Student: The site on this target, a DUF1858 domain-containing protein from Alphaproteobacteria, mixes greasy helix and loop surfaces with charged side chains. How can a nanobody cover the former without stranding the latter away from water?

The target sequence is: MRAPRLNDPDLPLADIMTHWPKTIPVFIRRRMLCVGCLVSPIHTVADACAEYQLDEDMFLEELRQAAGLS

The starting nanobody is: QVQLVESGGGLVQAGGSLRLSCAASGATSSLLLMTWFRQAPGKEREFVAAVFLDDGDATYLPSVKGRFTISRDNAKNTVYLQMSSLKPEDTAVYYCGGIRKISYGSLISIDYWGQGTQVTVSS

The two are predicted to dock like this:
Amino acid sequence: MRAPRLNDPDLPLADIMTHWPKTIPVFIRRRMLCVGCLVSPIHTVADACAEYQLDEDMFLEELRQAAGLS
Amino acid sequence: QVQLVESGGGLVQAGGSLRLSCAASGATSSLLLMTWFRQAPGKEREFVAAVFLDDGDATYLPSVKGRFTISRDNAKNTVYLQMSSLKPEDTAVYYCGGIRKISYGSLISIDYWGQGTQVTVSS
């Protein structure tokens, strides 16, 4: 088994949520995950930060804290 | 398929308490976590709380943290939202939602919704 790294710039958001399910509420709270919302399985953290106007380092830290990696 | 039914809403005075229930039926073993959202008139649905069904870990909207507690009873396939110190701004229709366990590479979405239960907090 090869574990992904959460800060891998090529890792899709769907794979982040699959490997670290505790990150899912971060996406829910920010309205990135809802009925009828489009979270493409190929979108990365950088893509989400560009679309939602988020600071990438801060968003990654939020995800790491949710995943218990910080 | 999973069906979700909310109950426990009602009219309560400010400072009061209510306990909402969300009963899940059908293929409930497919659920990863259950959520509560609320929608006030003229506003979009707002996340309130979520609980992971496997370990009971919970997370909250900051404005309700310390006042609301989400919990689960897996034997009954039911999730609760204990609401305390209620304020008029908590007035909304409260919806239960469910997210399925997922395979690698799958889209993740809130797959199931209930019909909602009205909570009205009077001053």

Tutor: Structures and outcomes here are all computed rather than measured, with binding judged by how a model rates each predicted interface. Numbering is sequential along each chain, not an antibody scheme.

Initially, the binder's framework meets target I28, R29, R31 and V35. CDR1 touches target I24, CDR2 covers target P21, K22 and P25, and CDR3 reaches from target A14 and T18 across to P41. Each design is compared with the incumbent, the best so far.

Student: What does I108->V do in CDR3?

Tutor: Predicted affinity is about the same, so the starting design stays. Valine, one carbon smaller, still contacts target A14, M17 and L33 and adds a backbone hydrogen bond with target V39. Elsewhere, binder R45 gains target V35 while binder I99 loses target I28.

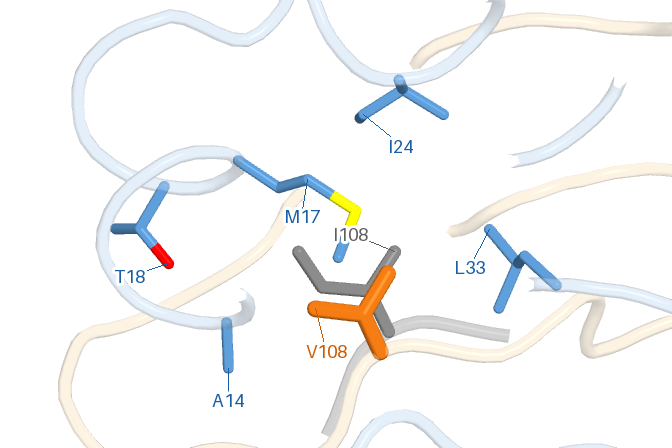
I108->V near target A14, M17 and L33, with the old side chain gray, the new one orange and target residues blue. These views use one predicted model apiece and draw its polar contacts as dashes; the text goes by what most predictions agree on, which may be fewer bonds.

Student: And L32->P + F52->Y + L107->F, one in each CDR?

Tutor: The design is predicted to bind far more weakly. Binder F52 lay against target P21, K22 and P25, and binder L107 against target P41. No reliable pose emerges now, so the loss cannot be traced to one change.

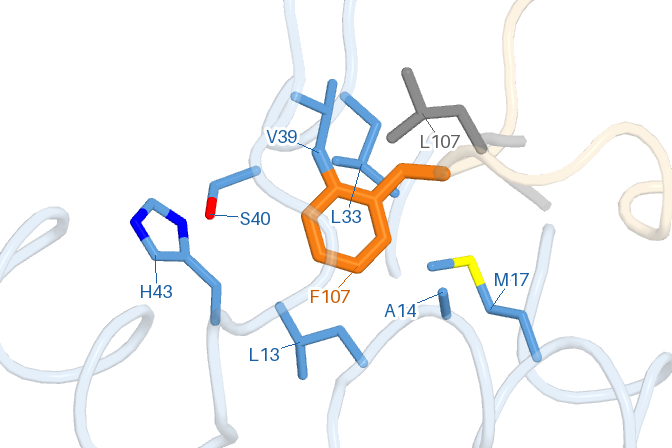
L107->F near target A14, M17, L33 and V39.

Student: What about S103->R in CDR3?

Tutor: Predicted binding hardly moves, and serine stays. Either side chain only grazes target T18, so the added charge has no evident partner.

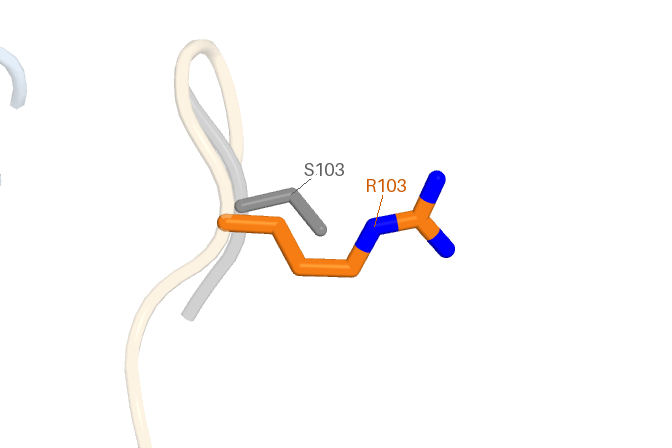
S103->R, with no target residue close enough to draw.

Student: How does F52->M + I99->W + L107->I fare?

Tutor: Predicted affinity decreases. Binder W99 adds target L33 to its contact with I28, but M52 loses target K22, and position 107 moves from target P41 to M17. Binder I102 and I108 also shed contacts, suggesting that the combination disturbs how CDR3 sits.

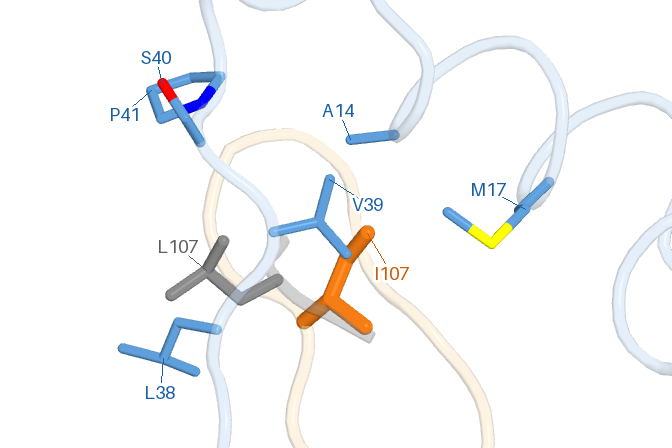
L107->I near target M17, V39 and P41.

Student: Suppose we take F52->Q + G105->I + I108->L.

Tutor: That is computed to be highly unfavorable. The complex is too uncertain to read new contacts from. An aromatic ring becomes a polar amide, a flexible glycine gains bulk, and the side chain against target A14, M17 and L33 branches differently; any could matter.

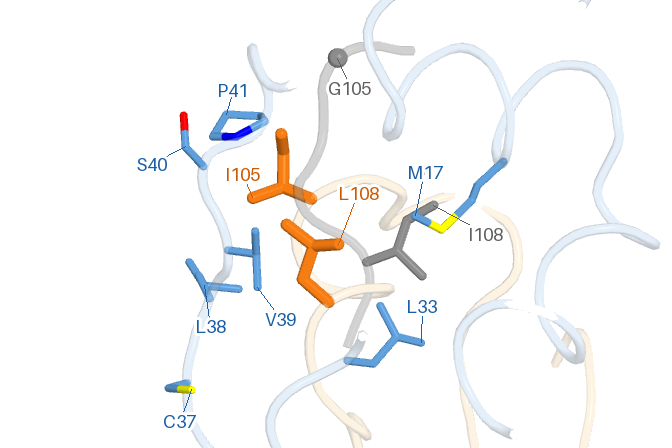
I108->L + G105->I near target M17, L33, V39 and P41.

Student: And F52->L alone, in CDR2?

Tutor: It is predicted to bind more weakly, with no dependable pose. Leucine is still hydrophobic, so I infer that the ring's shape matters: a flat aromatic face suits the rings of target P21 and P25 and the carbon chain of target K22.

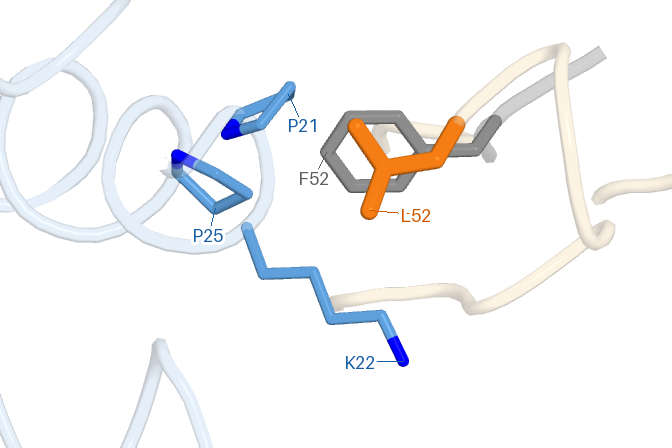
F52->L beside target P21, K22 and P25.

Student: What happens with I102->P + S106->Y + L107->P, all in CDR3?

Tutor: Predicted affinity increases, and this becomes the incumbent. The contacts at these positions don't explain it: P102 keeps target T18, Y106 skims target A14 as serine did, and P107 only brushes target V39 and P41. Proline restricts the backbone and may hold the loop in a suitable shape, but no change is isolated.

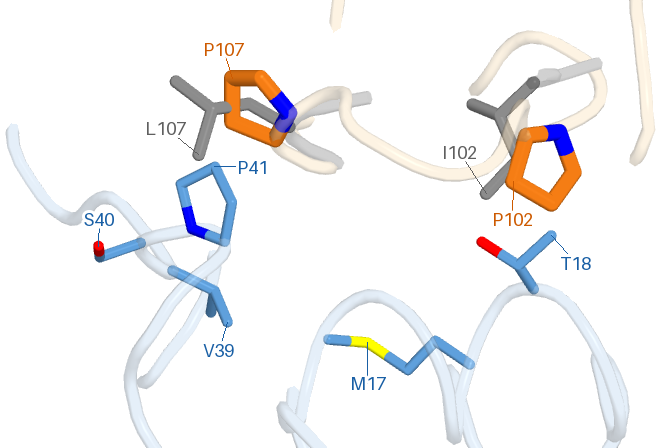
I102->P + L107->P near target T18, V39 and P41.

Student: From there, T35->Q + S103->T + I110->V?

Tutor: The combination is computed to be unfavorable. Binder positions 35 and 103 remain marginal, while V110 trades a faint touch on target L33 for packing against C34 and V35. The contacts offer no clear cause.

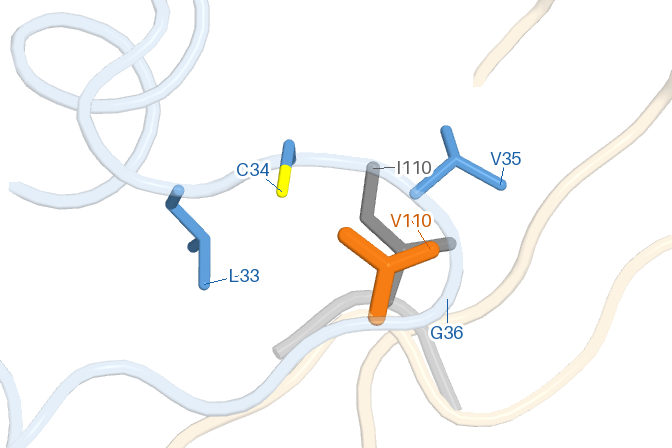
I110->V beside target L33, C34 and V35.

Student: How about F52->L + K101->R + P107->I?

Tutor: Predicted affinity decreases sharply. Binder L52 keeps target K22 but loses both prolines, consistent with leucine's result alone. Binder I107 reaches target L38, and position 101 has no lasting contact either way. Removing the binder's proline may add to the cost.

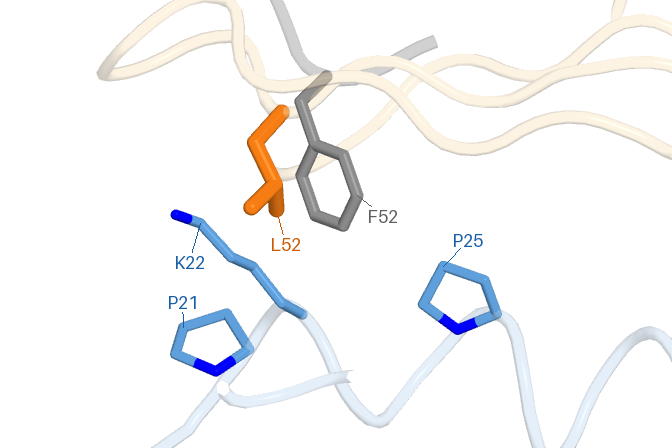
F52->L near target P21, K22 and P25.

Student: What of P102->W + Y104->P + Y106->S in CDR3?

Tutor: Weaker binding is predicted. W102 adds target P21 to T18, but S106 has no stable contact. Binder Y104 had covered target M1, D15 and T18 and hydrogen-bonded to H19, whereas proline merely grazes T18. That lost coverage is a plausible cause.

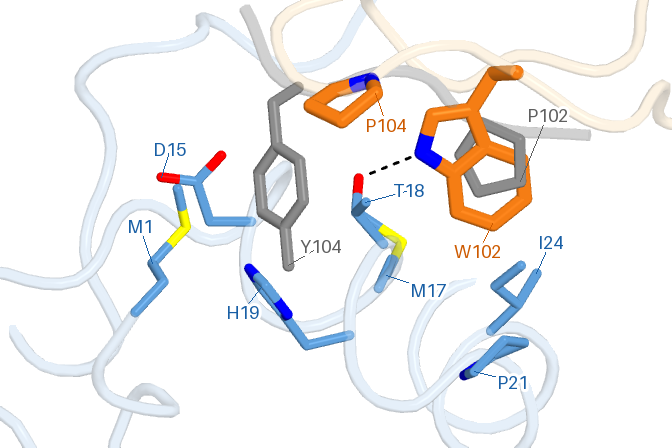
Y104->P + P102->W near target D15, T18, H19 and P21.

Student: And L33->N + D55->F + Y104->I, across the binder's CDRs?

Tutor: This is computed to be very unfavorable, and no trustworthy pose results. The changes put a polar group where leucine met target I24, remove an acid paired with target K22, and drop the hydroxyl near target H19. Their separate costs are unknown.

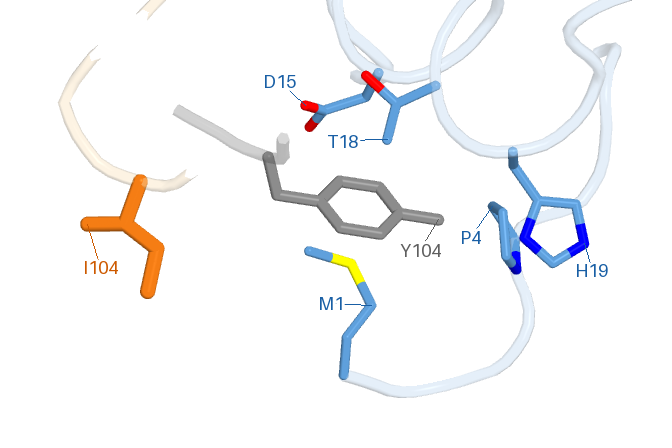
Y104->I, laid onto the earlier design's pose, near target D15, T18 and H19.

Student: What does I108->V do on the present incumbent?

Tutor: Here it is predicted to bind more tightly, and valine is carried forward. As before, it keeps target A14, M17 and L33 and adds the backbone bond with V39. This time binder G105 also bonds through its backbone to target D15, binder S109 meets target L38, and binder I110 meets target L33. Since the same change was neutral earlier, its value seems to depend on the surrounding loop.

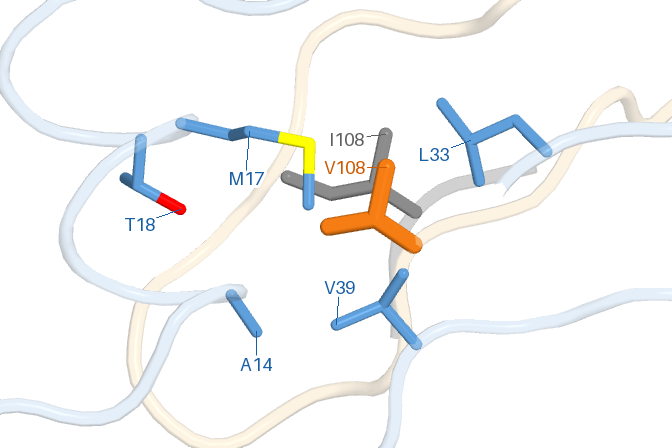
I108->V among target A14, M17, L33 and V39.

Student: Then G105->S, in the same loop?

Tutor: Predicted affinity decreases. Position 105 loses its bond to target D15, binder V108 loses target A14 and its bond to V39, and binder Y104 stops packing on target H19. Glycine permits backbone angles that other residues resist, so even serine may reshape this turn.

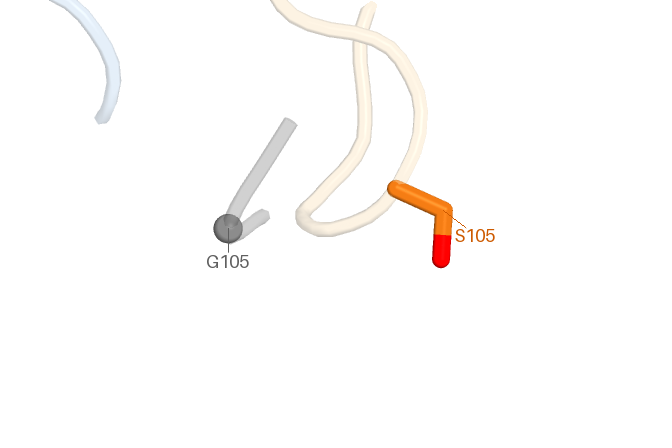
G105->S, with the old binder laid onto the new pose and no target residue close enough to draw.

Student: And its neighbor, Y104->L?

Tutor: Predicted affinity is essentially unchanged, so tyrosine stays. Leucine covers the same target D15, T18 and H19 without the hydrogen bond to H19, which suggests that coverage counts for more than the hydroxyl.

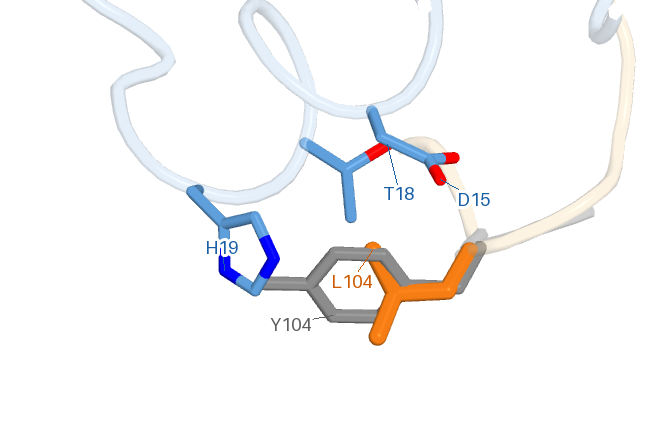
Y104->L beside target D15, T18 and H19.

Student: How does S103->R behave in this background?

Tutor: It is computed to be neutral again and is not kept. Arginine still only skims target T18, and binder T59 loses its contact with target R29 at no apparent cost.

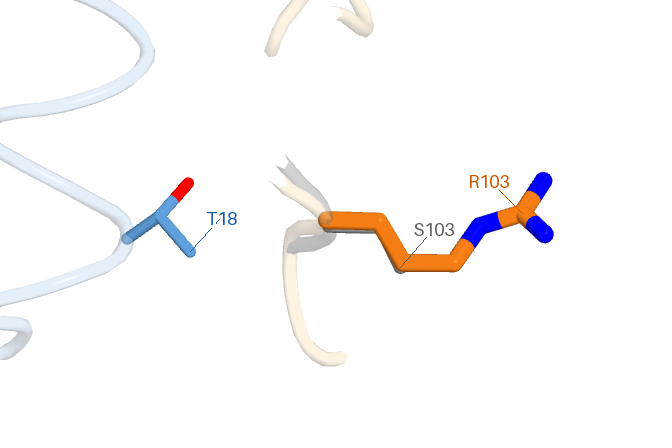
S103->R near target T18.

Student: What about T59->P + P107->L + I110->T?

Tutor: Much weaker binding is predicted. Binder P59 keeps target P25 but loses R29, L107 exchanges target L38 and P41 for V39, and the more polar T110 lets go of target L33 and C34. Binder V108 also loses its backbone bond, so the damage appears spread out.

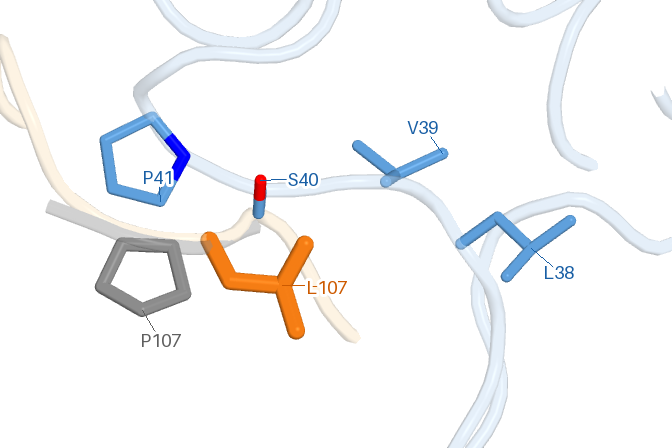
P107->L near target L38, V39 and P41.

Student: And S103->R + Y104->L + S109->K in CDR3?

Tutor: Together they are computed to be favorable, giving a new incumbent. R103 still grazes target T18, L104 covers target D15, T18 and H19, and K109 rests on target L38 as serine did. No new salt bridge appears, and the contacts leave the gain unexplained. The first two changes were neutral singly, but S109->K is never isolated, so the credit belongs to the set.

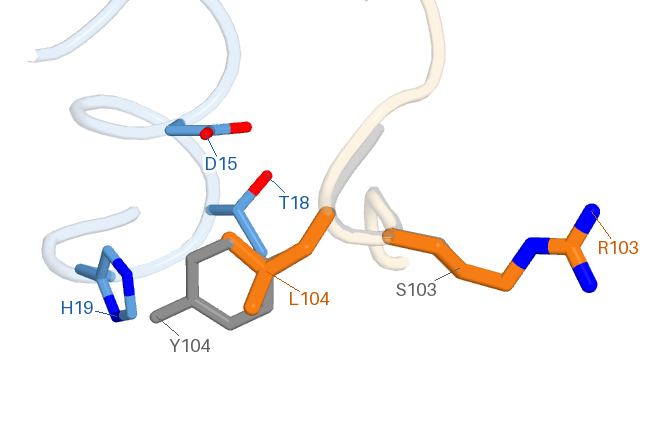
Y104->L + S103->R near target D15, T18 and H19.

Student: What comes of G105->Q + Y106->Q + V108->H?

Tutor: Predicted affinity decreases steeply. Q105 loses the bond to target D15, and Q106 stays peripheral. H108 keeps the backbone bond with target V39 but exchanges target A14 and L33 for I24. A polar ring probably suits that greasy spot poorly, although losing glycine was already costly alone.

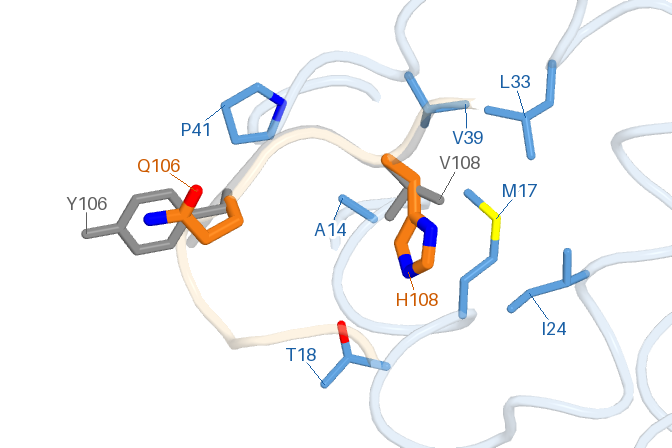
V108->H + Y106->Q near target A14, M17, I24 and L33.

Student: And T59->D + P102->N + R103->H?

Tutor: The design is predicted to bind more weakly. The pose shifts, with new salt bridges from binder D59 to target R29 and binder E46 to target R31. However, N102 and H103 leave target T18, and binder L104 loses target D15 and H19. The added charge pairs apparently don't repay the displaced loop.

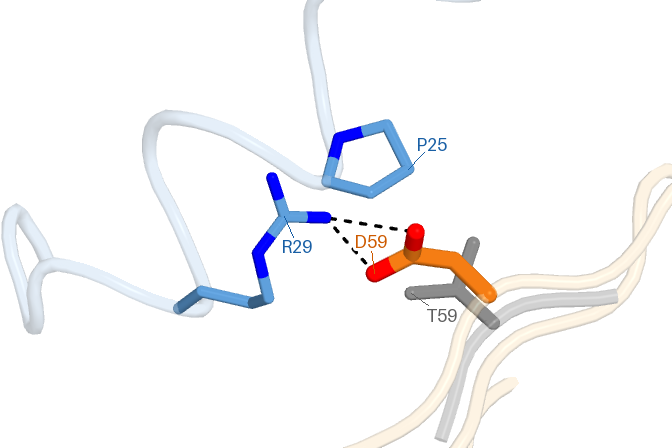
T59->D beside target P25 and R29.

Student: Which design is best overall?

Tutor: The one carrying I102->P + S103->R + Y104->L + S106->Y + L107->P + I108->V + S109->K, all in CDR3. It is predicted to bind far more tightly than the start, with a confidently modelled interface.

Its sequence is: QVQLVESGGGLVQAGGSLRLSCAASGATSSLLLMTWFRQAPGKEREFVAAVFLDDGDATYLPSVKGRFTISRDNAKNTVYLQMSSLKPEDTAVYYCGGIRKPRLGYPVKIDYWGQGTQVTVSS

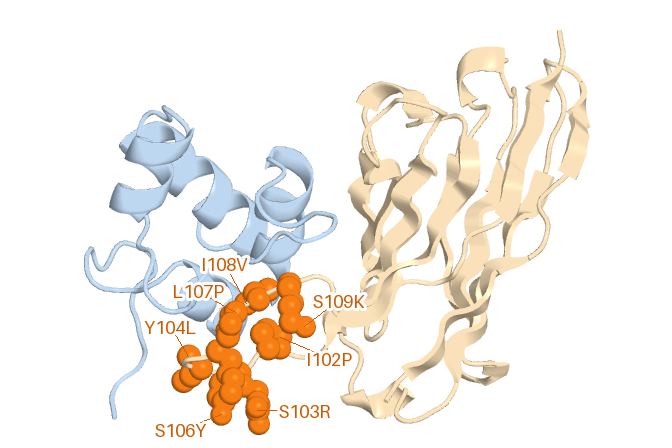
The whole final complex, with the target pale blue, the binder pale orange and side chains that differ from the start as orange spheres.

Student: So what does this target want from a binder?

Tutor: The predictions favor aromatic F52 over target P21, K22 and P25, flanked by acidic D55 and D57 pairing with that lysine. The best design also retains binder L33 on target I24, F37 and F47 on target I28, E44 paired with target R31, and W113 on target V35, though none is tested alone.

In CDR3 they favor glycine at 105, bonding to target D15, and a compact hydrophobic residue at 108 against target A14, M17 and L33, its backbone bonded to V39. Leucine or tyrosine at 104 covers target D15, T18 and H19, and I110 meets target C34. Prolines at 102 and 107 and lysine at 109 are supported only in combinations, while 103 accepts serine or arginine.

They argue against replacing F52 or G105 and, less directly, against polar residues at 108 or 110 and new salt bridges that come at the expense of CDR3 packing.